# Mutating a nanobody against a Roseivirga DUF4296 protein

The target was a DUF4296 domain-containing protein from Roseivirga.

Target sequence: MKKVFLYVVVIIVFSCGKKEEGPADILSQEQMVSLLIDIREAEGKVATVTISKDSANIVYKELERRIFEKQQVDSALYQKSYDYYLLHTKKFIEITNVVIDSLKMRQQYLTSGRRSSK

Starting nanobody sequence: QVQLQESGGGLVQAGGSLRLSCAASGRTSSILLVGWFRQAPGKEREFVAAILWDRGTTNYADSVKGRFTISRDNAKNTVYLQMNSLKPEDTAVYYCAAVVIDDSDDLYLYWGQGTQVTVSS

The two are predicted to dock like this:
């Protein structure tokens, strides 16, 4: 299960000087990590609602739109950047590892009882 | 929290039309999506149609596409299901449901009580 958010902020503060540079019109690795964390969390939240597959997809797409709006990212730029990193496997693995670690840390935080809501 | 009240069900001859209403109350600003579902005797509840509360994007089950239209009137906090060219196979209890997002971005599902639609041949 992959989740997103606060780990990206912490990593960016302390490791910003080490981010990989891509083409000028591609999202940075840090931006990709931030988006993917939010996206994976949205996927997880939609999965907790017992509703039809068609309805779940519609809800997910609205959450995705809100993520792009909040982070001020164009969806076409995201897709282009995703394809770029997918073809540059080492960079993609680096992004994915940070996303996974961030989601694990967030899950440990929630499990520790800081928040016992939904 | 959100409360849902269906209305508009009844008995209709095949080929006829009905319009169902789903009136929402409570924290309606938190609604993301309203959907219609139906359950025929001896069958599982199945998806019929859904509409995004704010944007109006719709989706339909294949079995009703072209015959049913979902719409919303956000000023009245009401979602409608216009059912045309009704068939005996459309006979079911129709439920509306709302997917709601809270301040923590967690999702909840609320159901109405259902309204019976019976299509006679």
């Amino acid at each position: 299960m992959k989740k997103v958010f606060l780990y990206v902020v912490v990593i960016i503060v302390f490791s910003c000087g080490k981010k990989e540079e891509g083409p000028a019109d591609i999202l940075s690795q840090e931006q990709m990590v931030s988006l993917l964390i939010d996206i994976r969390e949205a996927e997880g939240k939609v999965a907790t609602v017992t509703i039809s597959k068609d309805s779940a997809n519609i809800v997910y797409k609205e959450l995705e739109r809100r993520i792009f709006e909040k982070q001020q990212v164009d969806s076409a730029l995201y897709q282009k950047s995703y394809d770029y990193y997918l073809l540059h496997t080492k960079k993609f693995i680096e992004i994915t590892n940070v996303v996974i670690d961030s989601l694990k840390m967030r899950q440990q935080y929630l499990t520790s009882g800081r928040r016992s809501s939904k | 929290q959100v409360q849902l009240q269906e209305s508009g069900g009844g008995l209709v001859q095949a080929g006829g039309s009905l319009r169902l209403s789903c009136a929402a109350s409570g924290r309606t600003s938190s609604i993301l999506l309203v959907g219609w579902f139906r359950q025929a005797p001896g069958k599982e509840r199945e998806f019929v149609a859904a509409i995004l509360w704010d944007r109006g994007t719709t989706n339909y089950a294949d079995s009703v596409k072209g015959r049913f239209t979902i719409s919303r009137d956000n000023a009245k906090n009401t979602v409608y299901l216009q059912m045309n060219s009704l068939k005996p196979e459309d006979t079911a209890v129709y439920y509306c449901a709302a997917v709601v997002i809270d301040d923590s971005d967690d999702l909840y599902l609320y159901w109405g009580q259902g309204t019976q639609v019976t299509v006679s041949s």

All structures and outcomes here were computed from predictions of the binding interface, not measured.

## Step 1: Leu32Phe

Leu32, in the binder's CDR1 loop, only grazed the target's Val59, Glu62, Leu63 and Arg66. In the Leu32Phe variant, predicted recognition of the target was better, and this became the best design so far.

Phe32 packed against all four residues, although binder Asp105 lost a backbone hydrogen bond with target Lys45. The larger ring probably reached a helical surface that leucine could not cover.

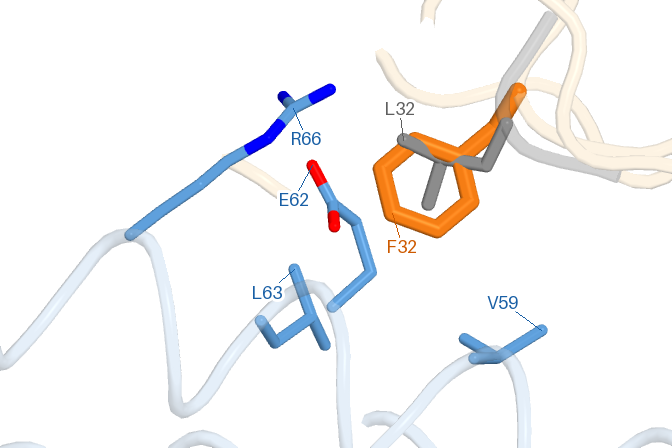
Leu32Phe beside target Val59, Glu62, Leu63 and Arg66, with the old side chain gray, the new one orange and target residues blue. Only one of the repeated predictions is pictured each time, with dashes for its possible hydrogen bonds; the description keeps to bonds found in a majority of the models.

## Step 2: Ala50Tyr, Leu52Asn and Asp106Gln

In the binder's CDR2, Ala50 brushed target Ser55 and Ile58, while Leu52 rested against target Ile58 and Glu62. In CDR3, Asp106 formed a salt bridge with target Lys45. In this binder, the three mutations reduced predicted binding and were dropped.

Tyr50 packed against target Ile58, but Asn52 had no stable contact and Gln106 hardly reached Lys45. Binder Asp54 also lost its salt bridge with target Arg66. The lost packing and charge pairs may have outweighed the gains.

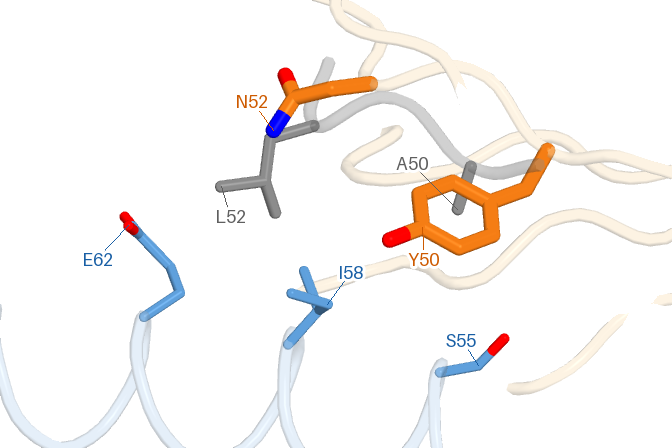
Ala50Tyr and Leu52Asn with target Ser55, Ile58 and Glu62.

## Step 3: Phe32Pro and Tyr108Glu

Binder Phe32 covered target Val59, Glu62, Leu63 and Arg66, whereas Tyr108 in CDR3 only skimmed target Val49. With Phe32Pro and Tyr108Glu, modelled binding was greatly diminished, and neither was kept.

The variant could not be placed reliably on the target, leaving no contacts to interpret. Proline removes the aromatic ring and restricts the backbone, so it may have disrupted CDR1.

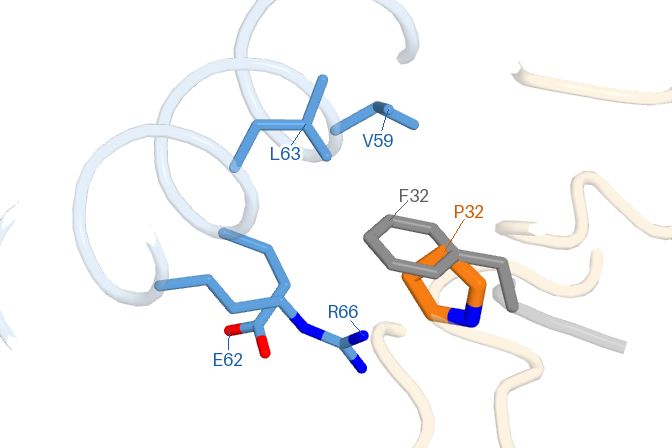
Phe32Pro with target Val59, Glu62, Leu63 and Arg66.

## Step 4: Phe32Met and Leu52Asp

Binder Phe32 and Leu52 lay against the same target helix, both touching its Glu62. Computationally, the binder carrying Phe32Met and Leu52Asp bound less favorably than the best design so far, and was set aside.

The binder shifted on the target. Met32 retained only target Glu62, Asp52 retained only target Ile58, and the salt bridges from binder Asp54 and Arg55 disappeared. A flexible methionine may have replaced the ring poorly, and aspartate may have been repelled by Glu62.

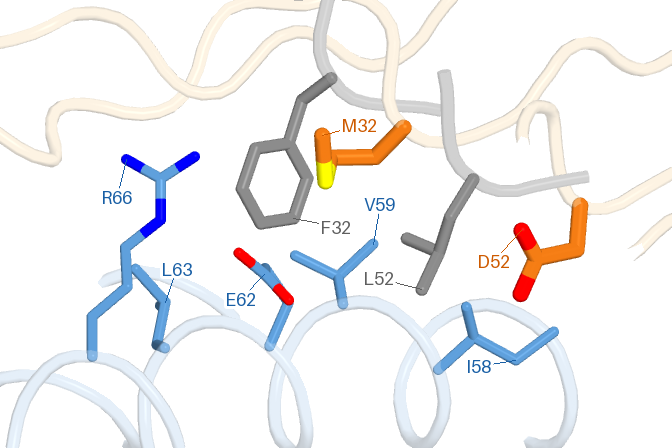
Phe32Met and Leu52Asp with target Ile58, Val59, Glu62, Leu63 and Arg66.

## Step 5: Leu52Tyr, Leu107Trp and Leu109Asn

Three binder leucines changed: Leu52 had touched target Ile58 and Glu62, Leu107 target Val46 and Val49, and Leu109 target Val49. Together, the mutations were predicted to be highly detrimental to binding, so the leucines stayed.

No dependable binding arrangement emerged. The two bulky rings may have crowded the interface, while asparagine would be a poor partner for a nonpolar valine.

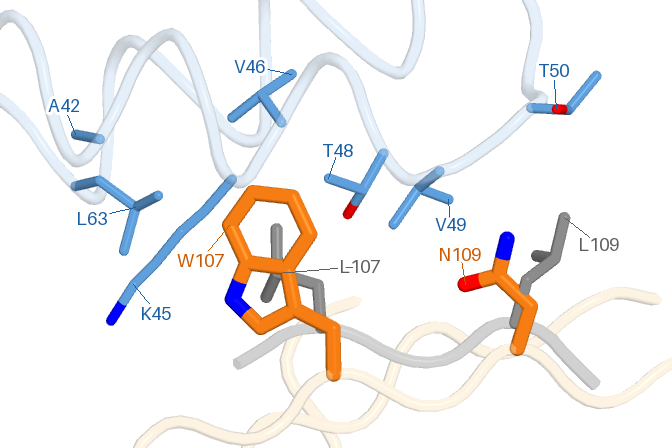
Leu107Trp and Leu109Asn, overlaid on the earlier design's pose, with target residues including Lys45, Val46, Val49 and Leu63.

## Step 6: Ala50Tyr and Asp106Ile

Binder Ala50 lightly touched target Ser55 and Ile58, and Asp106 paired with target Lys45. In the Ala50Tyr and Asp106Ile variant, predicted recognition was far poorer, and both mutations were discarded.

The binder's placement was uncertain. Isoleucine cannot form the salt bridge, which may have mattered. However, both replacements of Asp106 had come with Ala50Tyr, so their effects could not be separated.

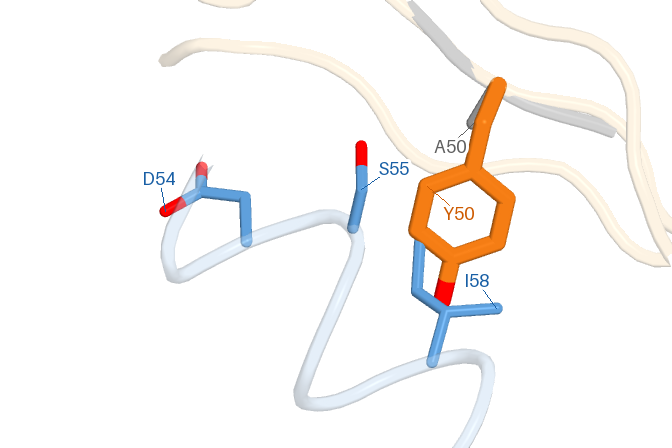
Ala50Tyr, overlaid on the earlier design's pose, with target Asp54, Ser55 and Ile58.

## Step 7: Leu33Trp, Ser104Tyr and Asp105Gly

Leu33 in CDR1 sat against target Ile58 and Val59. In CDR3, Ser104 made a backbone hydrogen bond with target Lys45, which Asp105 only brushed. The three mutations boosted predicted binding and joined Phe32 in the best design so far.

Trp33 spread across target Ile51, Ser55 and Val59. Tyr104 kept the backbone bond and reached target Arg115, while Gly105 remained marginal. Binder Asn59 also gained a hydrogen bond to target Ser55. Broader aromatic packing plausibly helped, though no mutation was tested alone.

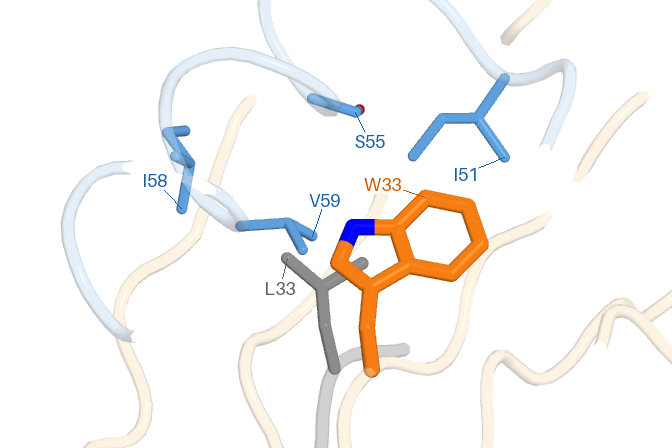
Leu33Trp with target Ile51, Ser55, Ile58 and Val59.

## Step 8: Phe32Tyr, Arg55Lys and Asn59Gly

Binder Phe32 lay along the target helix, and Arg55 formed a salt bridge with target Glu62, close to target Arg65. Binder Asn59 hydrogen-bonded to target Ser55 and touched Ile58. In the triple mutant, computed binding was sharply diminished, and nothing was carried forward.

Without a trustworthy complex, the cause remained open. Even conservative swaps can matter: tyrosine adds a hydroxyl that needs room, and lysine lacks arginine's broad, flat tip. Glycine also removed a contacting side chain altogether.

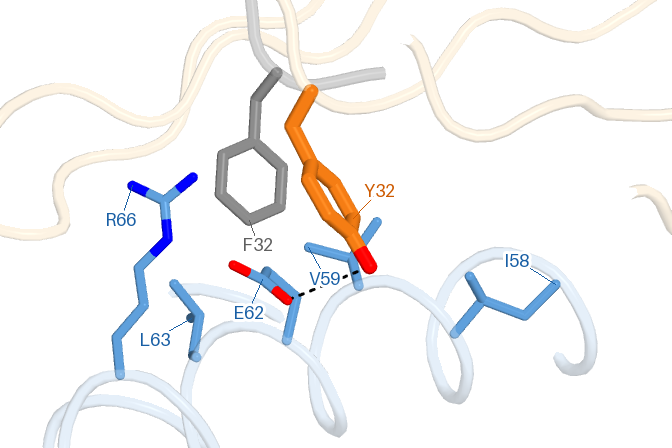
Phe32Tyr with target Ile58, Val59, Glu62, Leu63 and Arg66.

## Step 9: Asp54Pro and Thr57Ile

In the binder's CDR2, Asp54 formed a salt bridge with target Arg66, and Thr57 leaned on target Ile58. Computationally, the binder carrying Asp54Pro and Thr57Ile bound more favorably than the best design so far, and replaced it.

Pro54 gave up the salt bridge and only grazed target Glu62 and Arg66. Ile57 still met Ile58, and binder Leu52 now also reached target Val59. Proline may have steadied the loop, and isoleucine may have better matched its nonpolar neighbor.

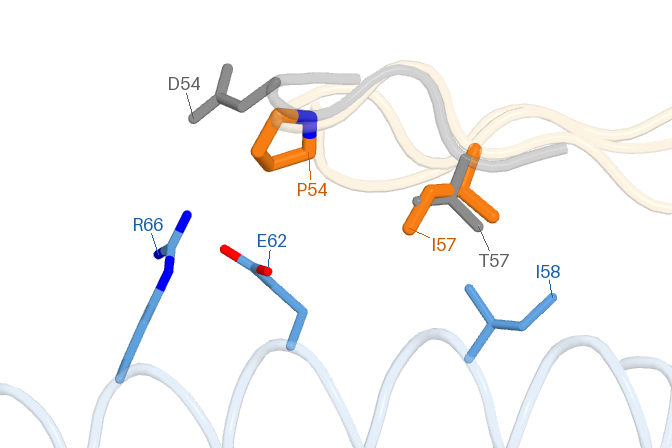
Asp54Pro and Thr57Ile with target Ile58, Glu62 and Arg66.

## Step 10: Ile101Pro and Gly105Val

Both CDR3 residues made only glancing contact, Ile101 with target Leu63 and Gly105 with target Lys45. Applied to this binder, Ile101Pro and Gly105Val were predicted to be strongly detrimental, and were rejected.

Pro101 had no consistent contact, Val105 still only brushed Lys45, and binder Tyr104 lost its backbone bond with that lysine. These modest changes did not fully explain so large a drop. Both mutations restrict the backbone and may have strained the loop.

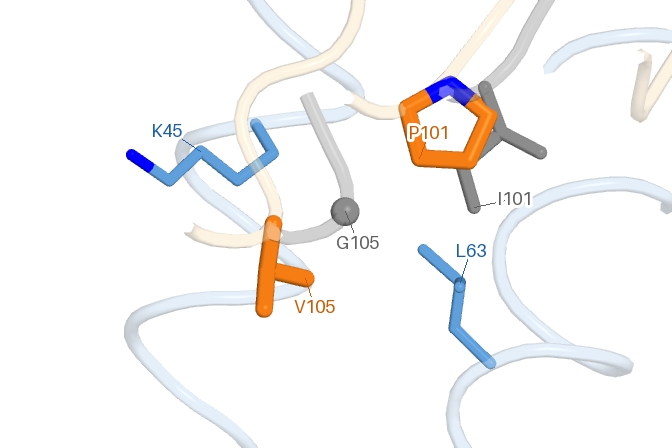
Gly105Val and Ile101Pro with target Lys45 and Leu63.

## Step 11: Phe32Leu, Leu52Ser and Tyr104Asp

Binder Phe32 and Leu52 together covered the target helix from Ile58 to Arg66, while Tyr104 made its backbone bond with target Lys45. In the variant with all three mutations, predicted recognition was poorer, so the previous design stood.

Leu32 and Ser52 of the binder barely reached the helix, and its Arg55 lost the salt bridge with target Glu62. Asp104 preserved the backbone bond, which suggested that thinner packing on the helix was the likelier cost.

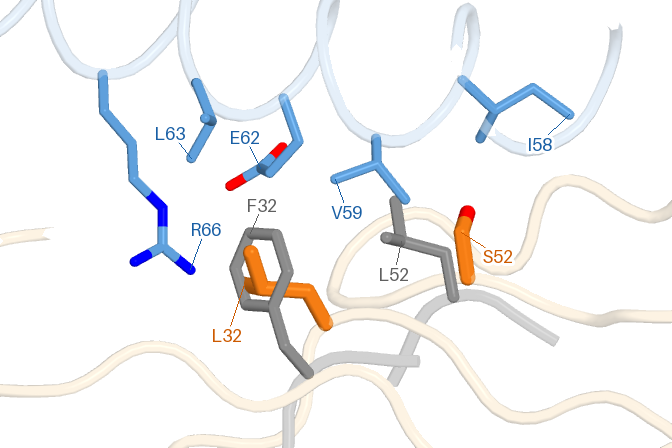
Phe32Leu and Leu52Ser with target Ile58, Val59, Glu62, Leu63 and Arg66.

## Step 12: Phe32Leu, Pro54Asp and Gly105Asp

This step restored three starting residues. Binder Phe32 had packed along the helix, Pro54 had skimmed target Glu62 and Arg66, and Gly105 had brushed target Lys45. The reversions reduced modelled binding and were not retained.

Binder Asp54 recovered its salt bridge with Arg66, and Asp105 its backbone bond with Lys45, but Leu32 again made little contact. In line with step 1, the phenyl ring's packing may have been worth more than these polar links.

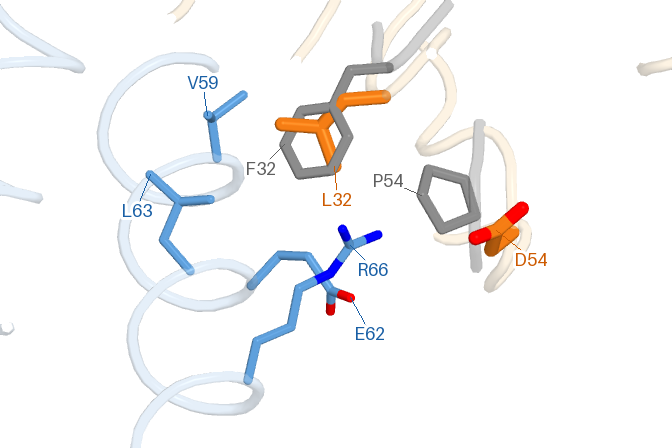
Phe32Leu and Pro54Asp with target Val59, Glu62, Leu63 and Arg66.

## Step 13: Val99Ile, Tyr104Phe and Leu107Gly

In CDR3, Val99 grazed target Val49 and Ile51, Tyr104 bonded with target Lys45, and Leu107 sat on target Val46 and Val49. For this triple mutant, expected binding was greatly diminished, and it was dropped.

Ile99 packed against Val49 and binder Gly105 took over the backbone bond with Lys45, but Phe104 and Gly107 made no lasting contact. Removing leucine from the two target valines was a plausible contributor.

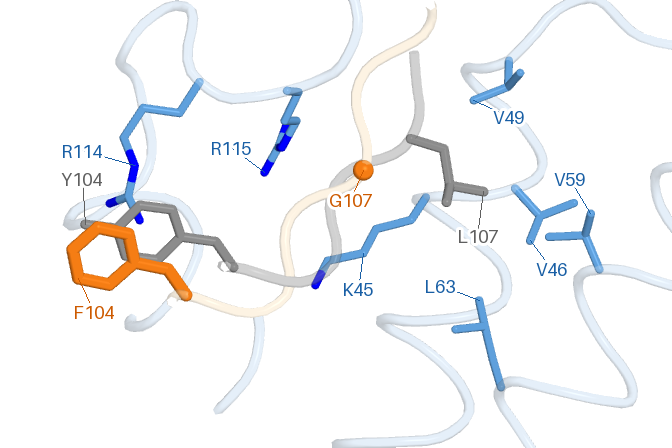
Leu107Gly and Tyr104Phe with target residues including Lys45, Val46, Val49 and Arg115.

## Step 14: Asn59Arg and Leu107Gln

Binder Asn59 engaged target Ser55 and Ile58, while Leu107 covered target Val46 and Val49. Computationally, the binder carrying Asn59Arg and Leu107Gln bound far less favorably than the best design so far, which stayed unchanged.

The prediction offered no reliable placement. Arginine may have been too long for asparagine's site, and glutamine too polar for the valines.

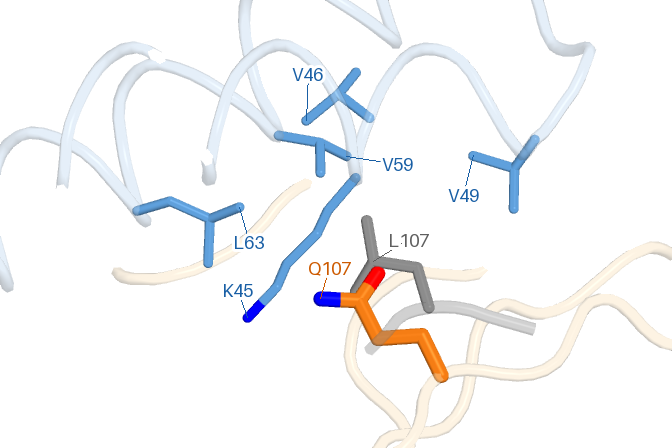
Leu107Gln, overlaid on the earlier design's pose, with target Lys45, Val46, Val49, Val59 and Leu63.

## Step 15: Leu52Tyr, Pro54Gly and Ile57Thr

In CDR2, Leu52 contacted target Ile58, Val59 and Glu62, Pro54 grazed target Glu62 and Arg66, and Ile57 met target Ile58. The three mutations were predicted to be very harmful to binding and were discarded.

The modelled complex was too uncertain to read. As in step 5, tyrosine may have been too bulky at position 52, and here glycine could also have loosened the loop.

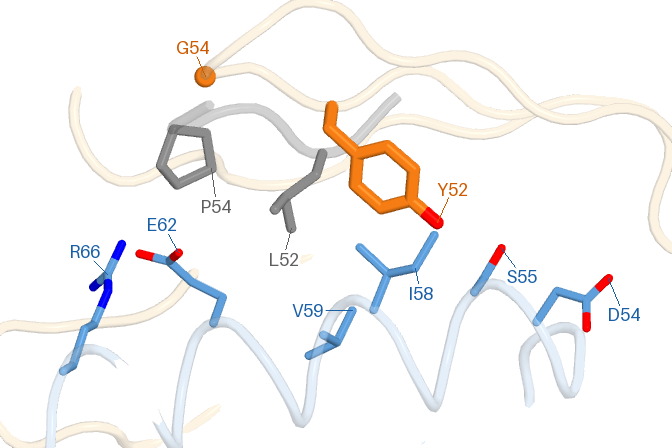
Leu52Tyr and Pro54Gly with target Asp54, Ser55, Ile58, Val59, Glu62 and Arg66.

## Step 16: Trp33His, Asn59Tyr and Leu107Trp

Binder Trp33 spanned target Ile51, Ser55 and Val59, Asn59 met target Ser55 and Ile58, and Leu107 rested on target Val46 and Val49. In this variant, predicted recognition was much poorer, and none of the mutations was kept.

No convincing bound arrangement was found. Histidine offers less nonpolar surface than tryptophan, and the larger residues at 59 and 107 may not have fitted.

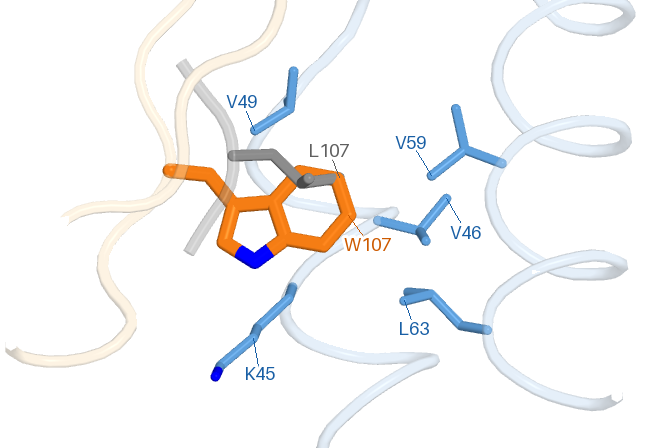
Leu107Trp with target Lys45, Val46, Val49, Val59 and Leu63.

## The final design and what the target wants

The overall best design came from step 9, carrying Leu32Phe, Leu33Trp, Asp54Pro, Thr57Ile, Ser104Tyr and Asp105Gly. Its predicted binding was far better than the starting nanobody's, and its interface was modelled with confidence.

Final sequence: QVQLQESGGGLVQAGGSLRLSCAASGRTSSIFWVGWFRQAPGKEREFVAAILWPRGITNYADSVKGRFTISRDNAKNTVYLQMNSLKPEDTAVYYCAAVVIDDYGDLYLYWGQGTQVTVSS

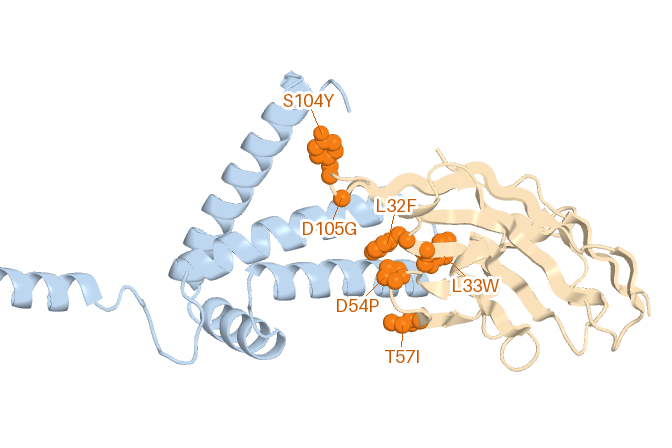
The final complex, with the target pale blue, the binder pale orange and side chains that differ from the start as orange spheres.

The predictions favored nonpolar packing along the target helix from Ile58 to Arg66. Binder Phe32 had the clearest support, as the only mutation tested alone. Trp33, Leu52 and Ile57 extended that packing. Binder Leu107 and Leu109 covered the target's Val46, Val49 and Ile51, while framework Phe37 and Phe47 met target Ile51 and Ser52.

The favored design also kept several polar links: binder Arg55 with target Glu62, Asn59 with target Ser55, and both Asp106 and a backbone bond at position 104 with target Lys45. The salt bridge to target Arg66 appeared dispensable.

The predictions disfavored variants that replaced Phe32, swapped Leu52 or Leu107 for polar, tiny or bulky aromatic residues, altered Asn59 or Asp106, or put proline and valine at 101 and 105. Because those changes came in combinations, each is a caution about a position rather than an isolated effect.